Student: A helical phenylalanine of the target, a glutaredoxin domain-containing protein from Chloroflexus, meets both chains of this antibody Fv.

The target is: MAWQLTLYSAADCDDTAQTRALLHERQIVFHEHSIDHDPVAEQFVVFINGGYRSTPTLVFAAGRFKLVVTEPTEAELETALQIAAGLPPAH

The starting design is: VH: QVKLQQSGAEFVKAGASVKLSCKTSGYTSSNFFIHWVKQSPGQGLEWIGEIITVDGDTNYNQKFKGKATLTVDKSSSTAYMHLNSLTSEDSAVYYCTSFFRRSQSWGQGTTVTVSS VL: DIELTQSPLSLPVSLGDQASISCTSSQSVDDEDDASIHHWYLQKPGQSPKLLIYTLFLKESGVPDRFSGSGSGTDFTLKISRVEAADLGIYFCSQKYIMFTTFGGGTKLEIK

Computed backbone of the complex, before any changes:
């Protein structure tokens, strides 16, 4: 597809585990980026969420456009996937 | 429950300085961001900057560099914003605000009125 | 420099009308810091702003189903399917970047 999904994750986060399972169940291709031992990734998650270490944080990217979704429920994840499917191709 | 309590209204002369406070409570961690926002009539909301409470690191909107200085006193759980060299353009309501997960708490606002 | 332009600046309505508020980012940015979170806020008279929509479409707790957020590219929309008196006030869009936050100029939703 024309978009890519990155899941920013933490090992001890139940919400991350739930979101990961939902993505696998729906056969969604994604890259997982753990913040536990990556200060740059952790800084990104903290700063983009206004100072809170919010996991999971999902980034849907299509070229220069990015949609950031924090701690989604199943219904919210489904909506994000539909929005991402409508994103224009890169360039 | 995160709560932000701001200091009372300020009536000051042009050229003076003012220090606004934002007392925080209900956090389970000493490490979070406090953001400051200016609301002028007719201009809406402007982000001034943010401060990390654990070490006092700041990020400023370029427009407010030199005008605003953000500090924090960890022992009193109070964030401060110092505004210098006040003009009538600094008359506004100033908010502090902070996120907790996907929720956002706002202080009640502090009105600053600058007289010429 | 990323700017958010809201349209319209004033939106007079009758109760029960549908309302639509636009927010346009001046550009999709090219650098690695272009990831952003887009929010909507409502400020009722005499109150602080309140977060209404988190990241494009996620409604805060207690926000009625008649509110919806959407967007693609640089264009973002807040819709209210049936305006009620409690919905009157000033709506702001915002974008949060890793080191910077910007707000739209505001849209006043008011009675005709």
């Amino acid at each position: 597809m024309a978009w890519q999904l990155t899941l920013y994750s933490a090992a001890d986060c139940d919400d991350t585990a739930q979101t990961r399972a939902l993505l696998h169940e729906r056969q969604i291709v994604f890259h997982e980026h753990s913040i536990d031992h990556d200060p740059v990734a952790e800084q990104f998650v903290v700063f983009i969420n206004g100072g809170y270490r919010s996991t999971p944080t999902l980034v849907f990217a299509a070229g220069r456009f990015k949609l950031v979704v924090t701690e989604p429920t199943e219904a919210e994840l489904e909506t994000a996937l539909q929005i991402a499917a409508g994103l224009p191709p890169a360039h | 429950q995160v709560k932000l309590q701001q200091s009372g209204a300020e009536f000051v002369k042009a050229g003076a300085s003012v220090k606004l406070s934002c007392k925080t409570s209900g956090y389970t961690s000493s490490n979070f961001f406090i953001h400051w926002v200016k609301q002028s009539p007719g201009q809406g909301l402007e982000w001034i900057g943010e401060i990390i409470t654990v070490d006092g690191d700041t990020n400023y909107n370029q427009k407010f560099k030199g005008k605003a200085t953000l500090t924090v006193d960890k022992s009193s759980s109070t964030a401060y914003m110092h505004l210098n060299s006040l003009t009538s353009e600094d008359s506004a309501v100033y908010y502090c605000t902070s996120f907790f997960r996907r929720s956002q708490s706002w202080g009640q606002g502090t009105t600053v009125t600058v007289s010429s | 420099d990323i700017e958010l332009t809201q349209s319209p600046l004033s939106l007079p309505v009758s109760l029960g009308d549908q309302a639509s508020i636009s927010c346009t980012s001046s550009q999709s940015v090219d650098d690695e810091d272009d990831a952003s979170i887009h929010h909507w806020y409502l400020q009722k008279p005499g109150q602080s702003p309140k977060l209404l929509i988190y990241t494009l479409f996620l409604k805060e707790s207690g926000v009625p189903d008649r509110f919806s957020g959407s967007g693609s590219g640089t264009d973002f929309t807040l819709k209210i399917s049936r305006v009620e008196a409690a919905d009157l006030g000033i709506y702001f869009c915002s974008q949060k970047y890793i080191m910077f936050t910007t707000f739209g100029g505001g849209t006043k939703l008011e009675i005709k």

Tutor: The structures and binding effects, however plausible, are computed rather than measured. Numbering is sequential along each chain. HC and LC mark the binder's heavy and light chains; unmarked residues are the target's.

Student: Is HC p.Ser29Leu harmful or helpful?

Tutor: Harmful, the prediction says. This CDR-H1 serine has no lasting target contact, and the leucine variant cannot be placed reliably, so contacts don't explain the loss.

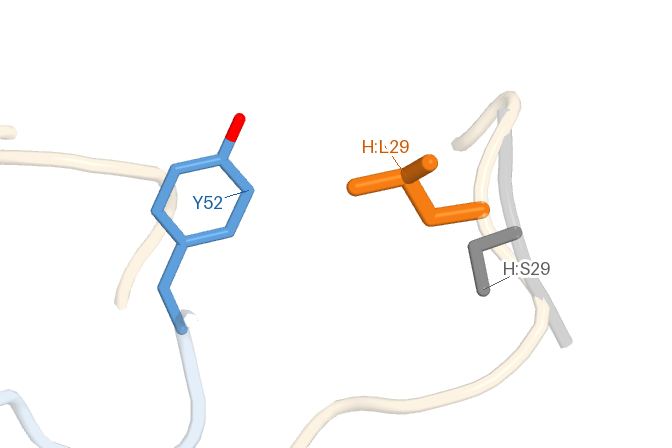
HC p.Ser29Leu is overlaid on the earlier pose near Tyr52, with the old side chain gray, the new orange and the target blue. Only one of the repeated predictions is pictured each time, with dashes for its possible hydrogen bonds; the discussion ignores those that don't recur across predictions.

Student: How would you classify HC p.Arg101Leu?

Tutor: Predicted binding is greatly decreased. The CDR-H3 arginine lies against Tyr52 and forms a salt bridge with Glu71. Leucine's placement is uncertain, but losing that charge pairing probably matters.

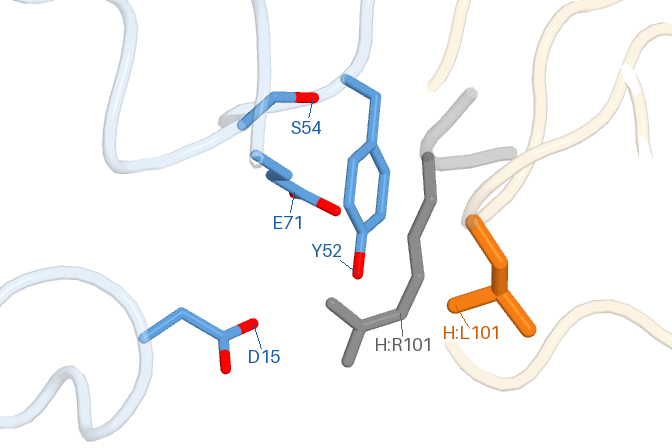
HC p.Arg101Leu is overlaid on the earlier pose near Asp15, Tyr52 and Glu71.

Student: Does HC p.Phe33Trp with LC p.Phe57Gln gain or lose affinity?

Tutor: It likely loses a great deal. HC Phe33 covers Val46, Phe47, Gly50 and Gly51, while LC Phe57 rests on Val69 and the helix from Glu76 to Ile83. No dependable pose emerges; tryptophan's bulk or glutamine's polarity could be responsible.

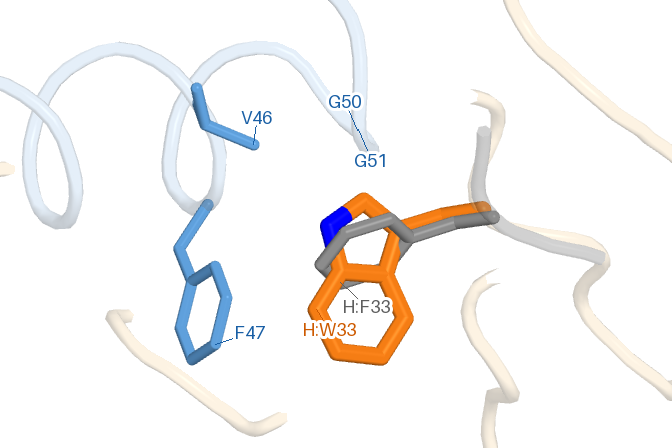
HC p.Phe33Trp is overlaid on the earlier pose near Val46, Phe47 and Gly50.

Student: Up, down or flat after HC p.Arg101Tyr with LC p.Ser36Met?

Tutor: Far down, as modelled, with the geometry unresolved. Tyrosine cannot keep the Glu71 salt bridge, and methionine might crowd Ile48, Lys66 and Val68, which the serine only grazes. Their effects cannot be separated.

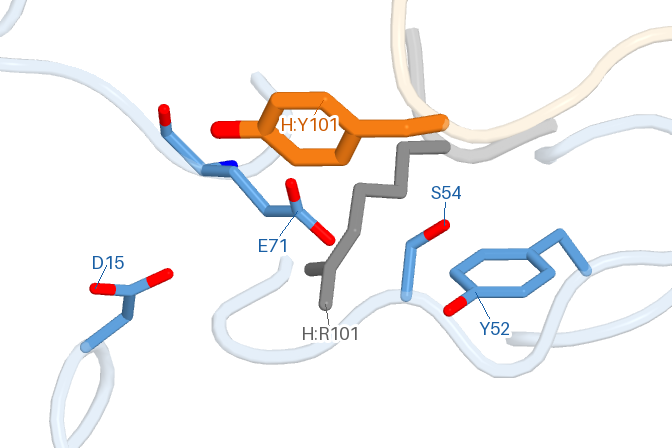
HC p.Arg101Tyr is overlaid on the earlier pose near Tyr52 and Glu71.

Student: Does HC p.Phe33Tyr with HC p.Arg101Thr help or harm?

Tutor: It harms predicted binding, so the starting design remains the current lead. Tyrosine adds a hydroxyl to the ring covering Phe47, and threonine removes the charge facing Glu71. Without a trustworthy pose, either is suspect.

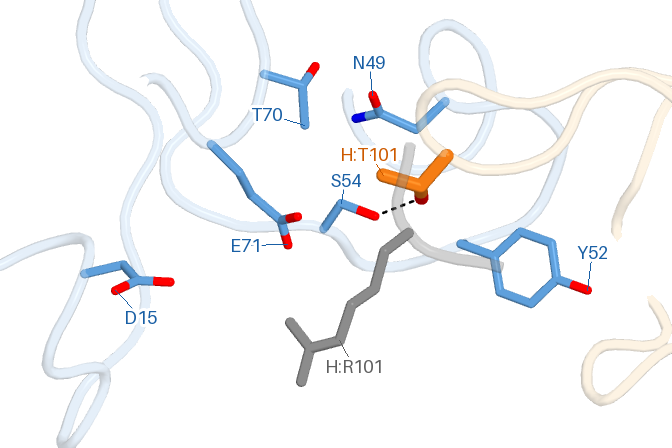
HC p.Arg101Thr is shown with Tyr52, Thr70 and Glu71.

Student: Is binding increased, decreased or unchanged by LC p.Ile37Ala?

Tutor: Greatly increased, by prediction, making this the current lead. The CDR-L1 isoleucine presses on Ile48, Asn49 and Val68, whereas alanine just brushes Ile48. Meanwhile HC Arg102 gains contact with Glu71, LC Leu58 reaches Val69, and LC Thr55 hydrogen-bonds to Thr70's backbone. Removing bulk may let the surrounding loops settle closer.

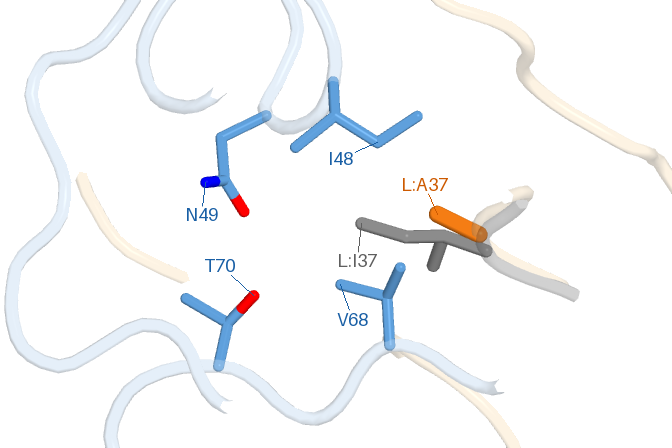
LC p.Ile37Ala is shown with Ile48, Asn49 and Val68.

Student: Should HC p.Phe100Asp with LC p.Ile98Leu gain or lose affinity?

Tutor: A large loss is likely. Aspartate hardly reaches Tyr52, where the CDR-H3 ring rested. In CDR-L3, isoleucine meets Gln43, Phe44 and Phe47, but leucine only skims Phe47, which also loses HC Phe33 and HC Ile52. Packing thins at both sites, so neither change takes sole blame.

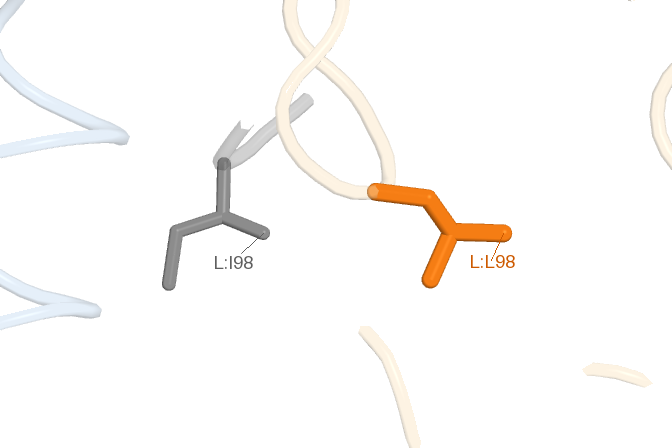
LC p.Ile98Leu is shown with the old binder overlaid on the new pose and no target residue close enough to draw.

Student: HC p.Phe32Leu with LC p.Tyr54Leu: up, down or flat?

Tutor: Down, in the prediction. HC Phe32 grazes Gly51, while framework residue LC Tyr54 hydrogen-bonds to Asn49 and leans on Thr70. Neither leucine holds a contact, and LC Thr55 loses its Thr70 bond. A new bond from LC Glu32's backbone to Lys66 apparently cannot compensate.

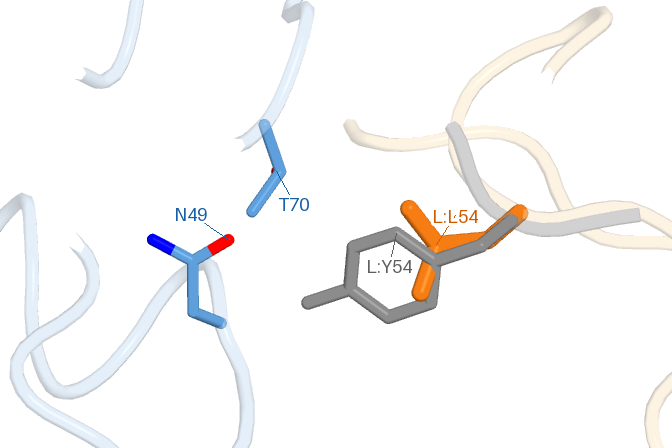
LC p.Tyr54Leu is shown with Asn49 and Thr70.

Student: Is HC p.Phe32Glu with HC p.Phe100Leu harmful or helpful?

Tutor: Very harmful, as computed. The rings beside Gly51 and Tyr52 both disappear, perhaps leaving that target loop poorly covered, though the new arrangement is too uncertain to tell.

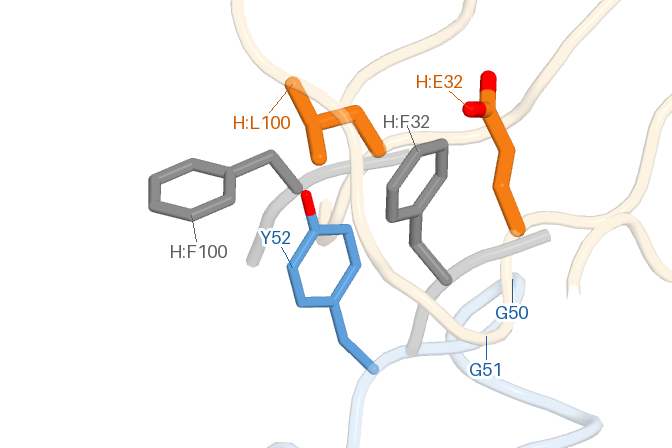
HC p.Phe100Leu and HC p.Phe32Glu are shown with Gly50, Gly51 and Tyr52.

Student: How do you classify LC p.Leu58Phe?

Tutor: Expected binding is sharply decreased. This CDR-L2 leucine fits against Val69 and Glu76. A broad, rigid ring may not fit there, although no reliable pose confirms that.

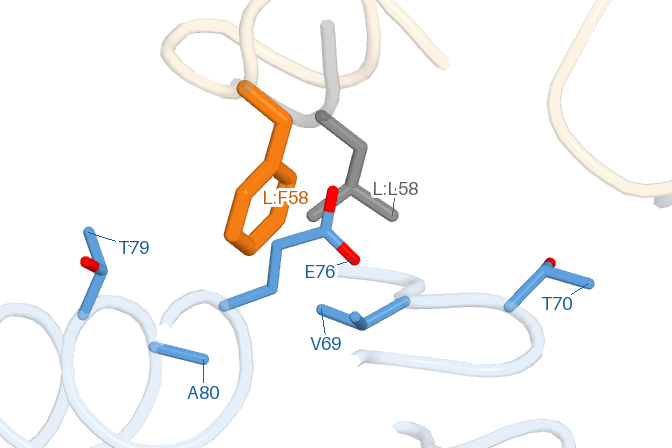
LC p.Leu58Phe is shown with Val69, Thr70 and Glu76.

Student: Would HC p.Phe100Tyr with LC p.Leu58Met gain or lose affinity?

Tutor: It likely gains, and both changes enter the current lead. Tyrosine keeps the Tyr52 contact, and flexible methionine adds Thr70 to Val69 and Glu76. LC Thr55's bond shifts from Thr70 to Val68, while some packing on Glu71 and Gly50 goes. The credit belongs to the pair.

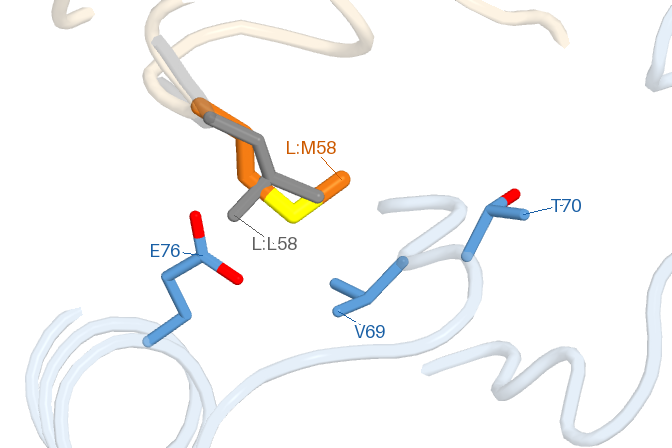
LC p.Leu58Met is shown with Val69, Thr70 and Glu76.

Student: Is binding up, down or flat after LC p.Val29Pro with LC p.Lys96Arg?

Tutor: Up, as modelled, so both join the current lead. Valine scarcely meets Arg64, whereas proline's backbone hydrogen-bonds to it. Arginine keeps lysine's bond to the Phe47 backbone and adds packing on Ile48, though HC Ile52 leaves Phe47. Either change could supply the gain.

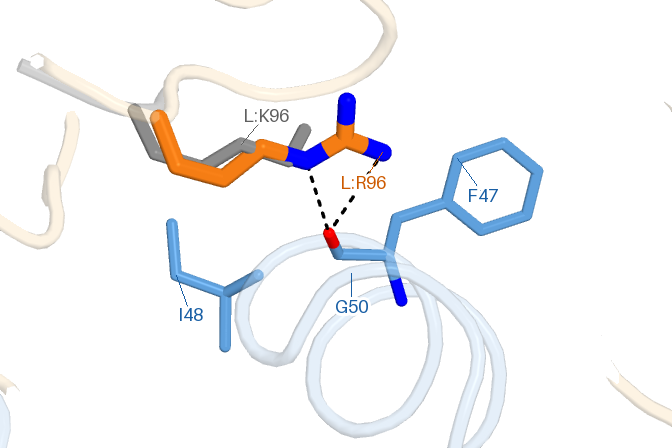
LC p.Lys96Arg is shown with Phe47, Ile48 and Gly50.

Student: Is LC p.Met58Tyr with LC p.Ile98Asp helpful or harmful?

Tutor: Very harmful, by prediction, and the pose is unclear. Tyrosine may crowd methionine's place at Val69, Thr70 and Glu76, echoing phenylalanine there. Aspartate also puts a charge where isoleucine meets Phe44.

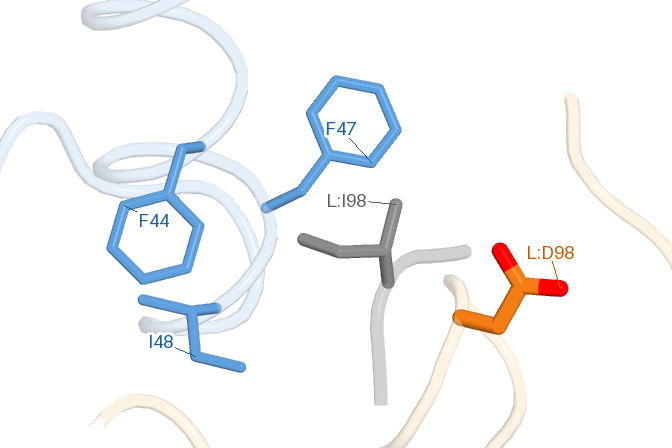
LC p.Ile98Asp is overlaid on the earlier pose near Phe44, Phe47 and Ile48.

Student: Increased, decreased or unchanged with LC p.Ile98Thr?

Tutor: Predicted binding is about unchanged, and the current lead stays. Threonine gives up Phe44 and only brushes Phe47. LC Ala37 now meets Ile48, and LC Arg96 trades Ile48 for Gly50, possibly compensating.

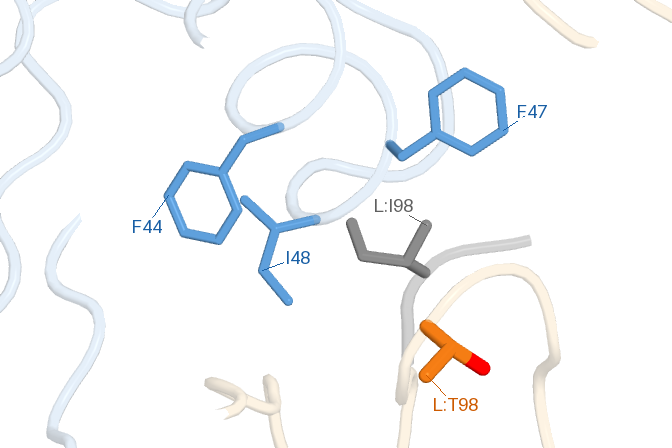
LC p.Ile98Thr is shown with Phe44, Phe47 and Ile48.

Student: Is LC p.Ile98Arg likely to gain or lose affinity?

Tutor: Likely neither, so isoleucine stays. Arginine also leaves Phe44 and skims Phe47, while LC Ala37 picks up Ile48 and LC Arg96 adds Gly50. This position's Phe44 contact seems dispensable.

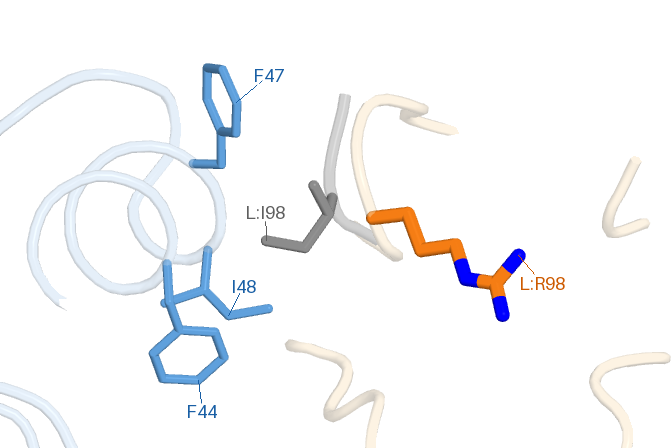
LC p.Ile98Arg is shown with Phe44, Phe47 and Ile48.

Student: Up, down or flat after HC p.Tyr100Leu?

Tutor: Down, as computed. Leucine still touches Tyr52, but neighbouring HC Arg101 loses its backbone hydrogen bond to Ser54. An aromatic ring may position CDR-H3 better.

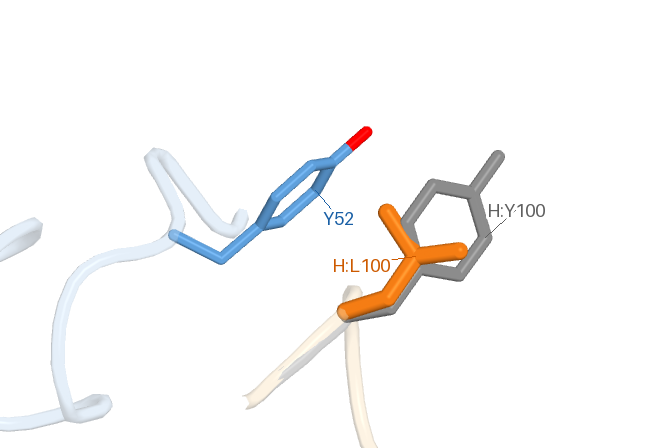
HC p.Tyr100Leu is shown with Tyr52.

Student: Which design comes out best overall?

Tutor: The one carrying HC p.Phe100Tyr and LC p.Val29Pro, p.Ile37Ala, p.Leu58Met and p.Lys96Arg. It is predicted to bind far better than the start, with a confidently modelled interface.

Its sequence is: VH: QVKLQQSGAEFVKAGASVKLSCKTSGYTSSNFFIHWVKQSPGQGLEWIGEIITVDGDTNYNQKFKGKATLTVDKSSSTAYMHLNSLTSEDSAVYYCTSFYRRSQSWGQGTTVTVSS VL: DIELTQSPLSLPVSLGDQASISCTSSQSPDDEDDASAHHWYLQKPGQSPKLLIYTLFMKESGVPDRFSGSGSGTDFTLKISRVEAADLGIYFCSQRYIMFTTFGGGTKLEIK

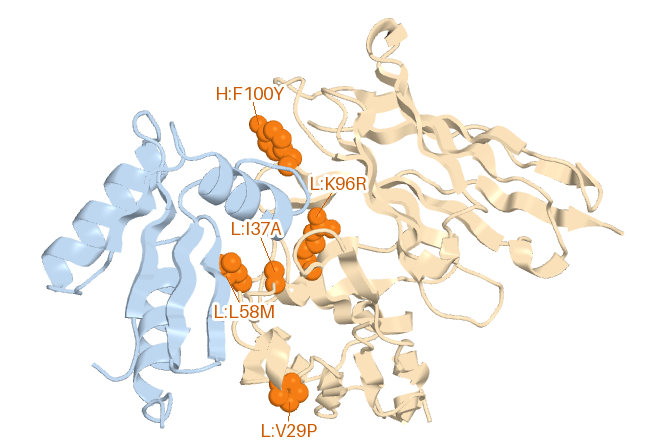
The whole complex shows the target in pale blue, the binder in pale orange and side chains differing from the start as orange spheres.

Student: What does this target want from a binder?

Tutor: The predictions favor positive charge facing its acidic residues: HC Arg101 at Asp15 and Glu71, alongside the untested HC Arg102 at Glu76. They favor an aromatic ring at HC 100 against Tyr52, and a small side chain at LC 37, the clearest single gain.

HC Phe33 on Phe47, LC Tyr54 at Asn49 and LC Phe57 on the Glu76 helix also look worth keeping, as do LC Pro29, flexible LC Met58 and LC Arg96, though that evidence comes from paired changes. LC 98 tolerates threonine or arginine, while leucine and aspartate there appear only in losing pairs. Above all, the predictions argue against replacing HC Arg101, removing the ring at HC 100 or adding one at LC 58.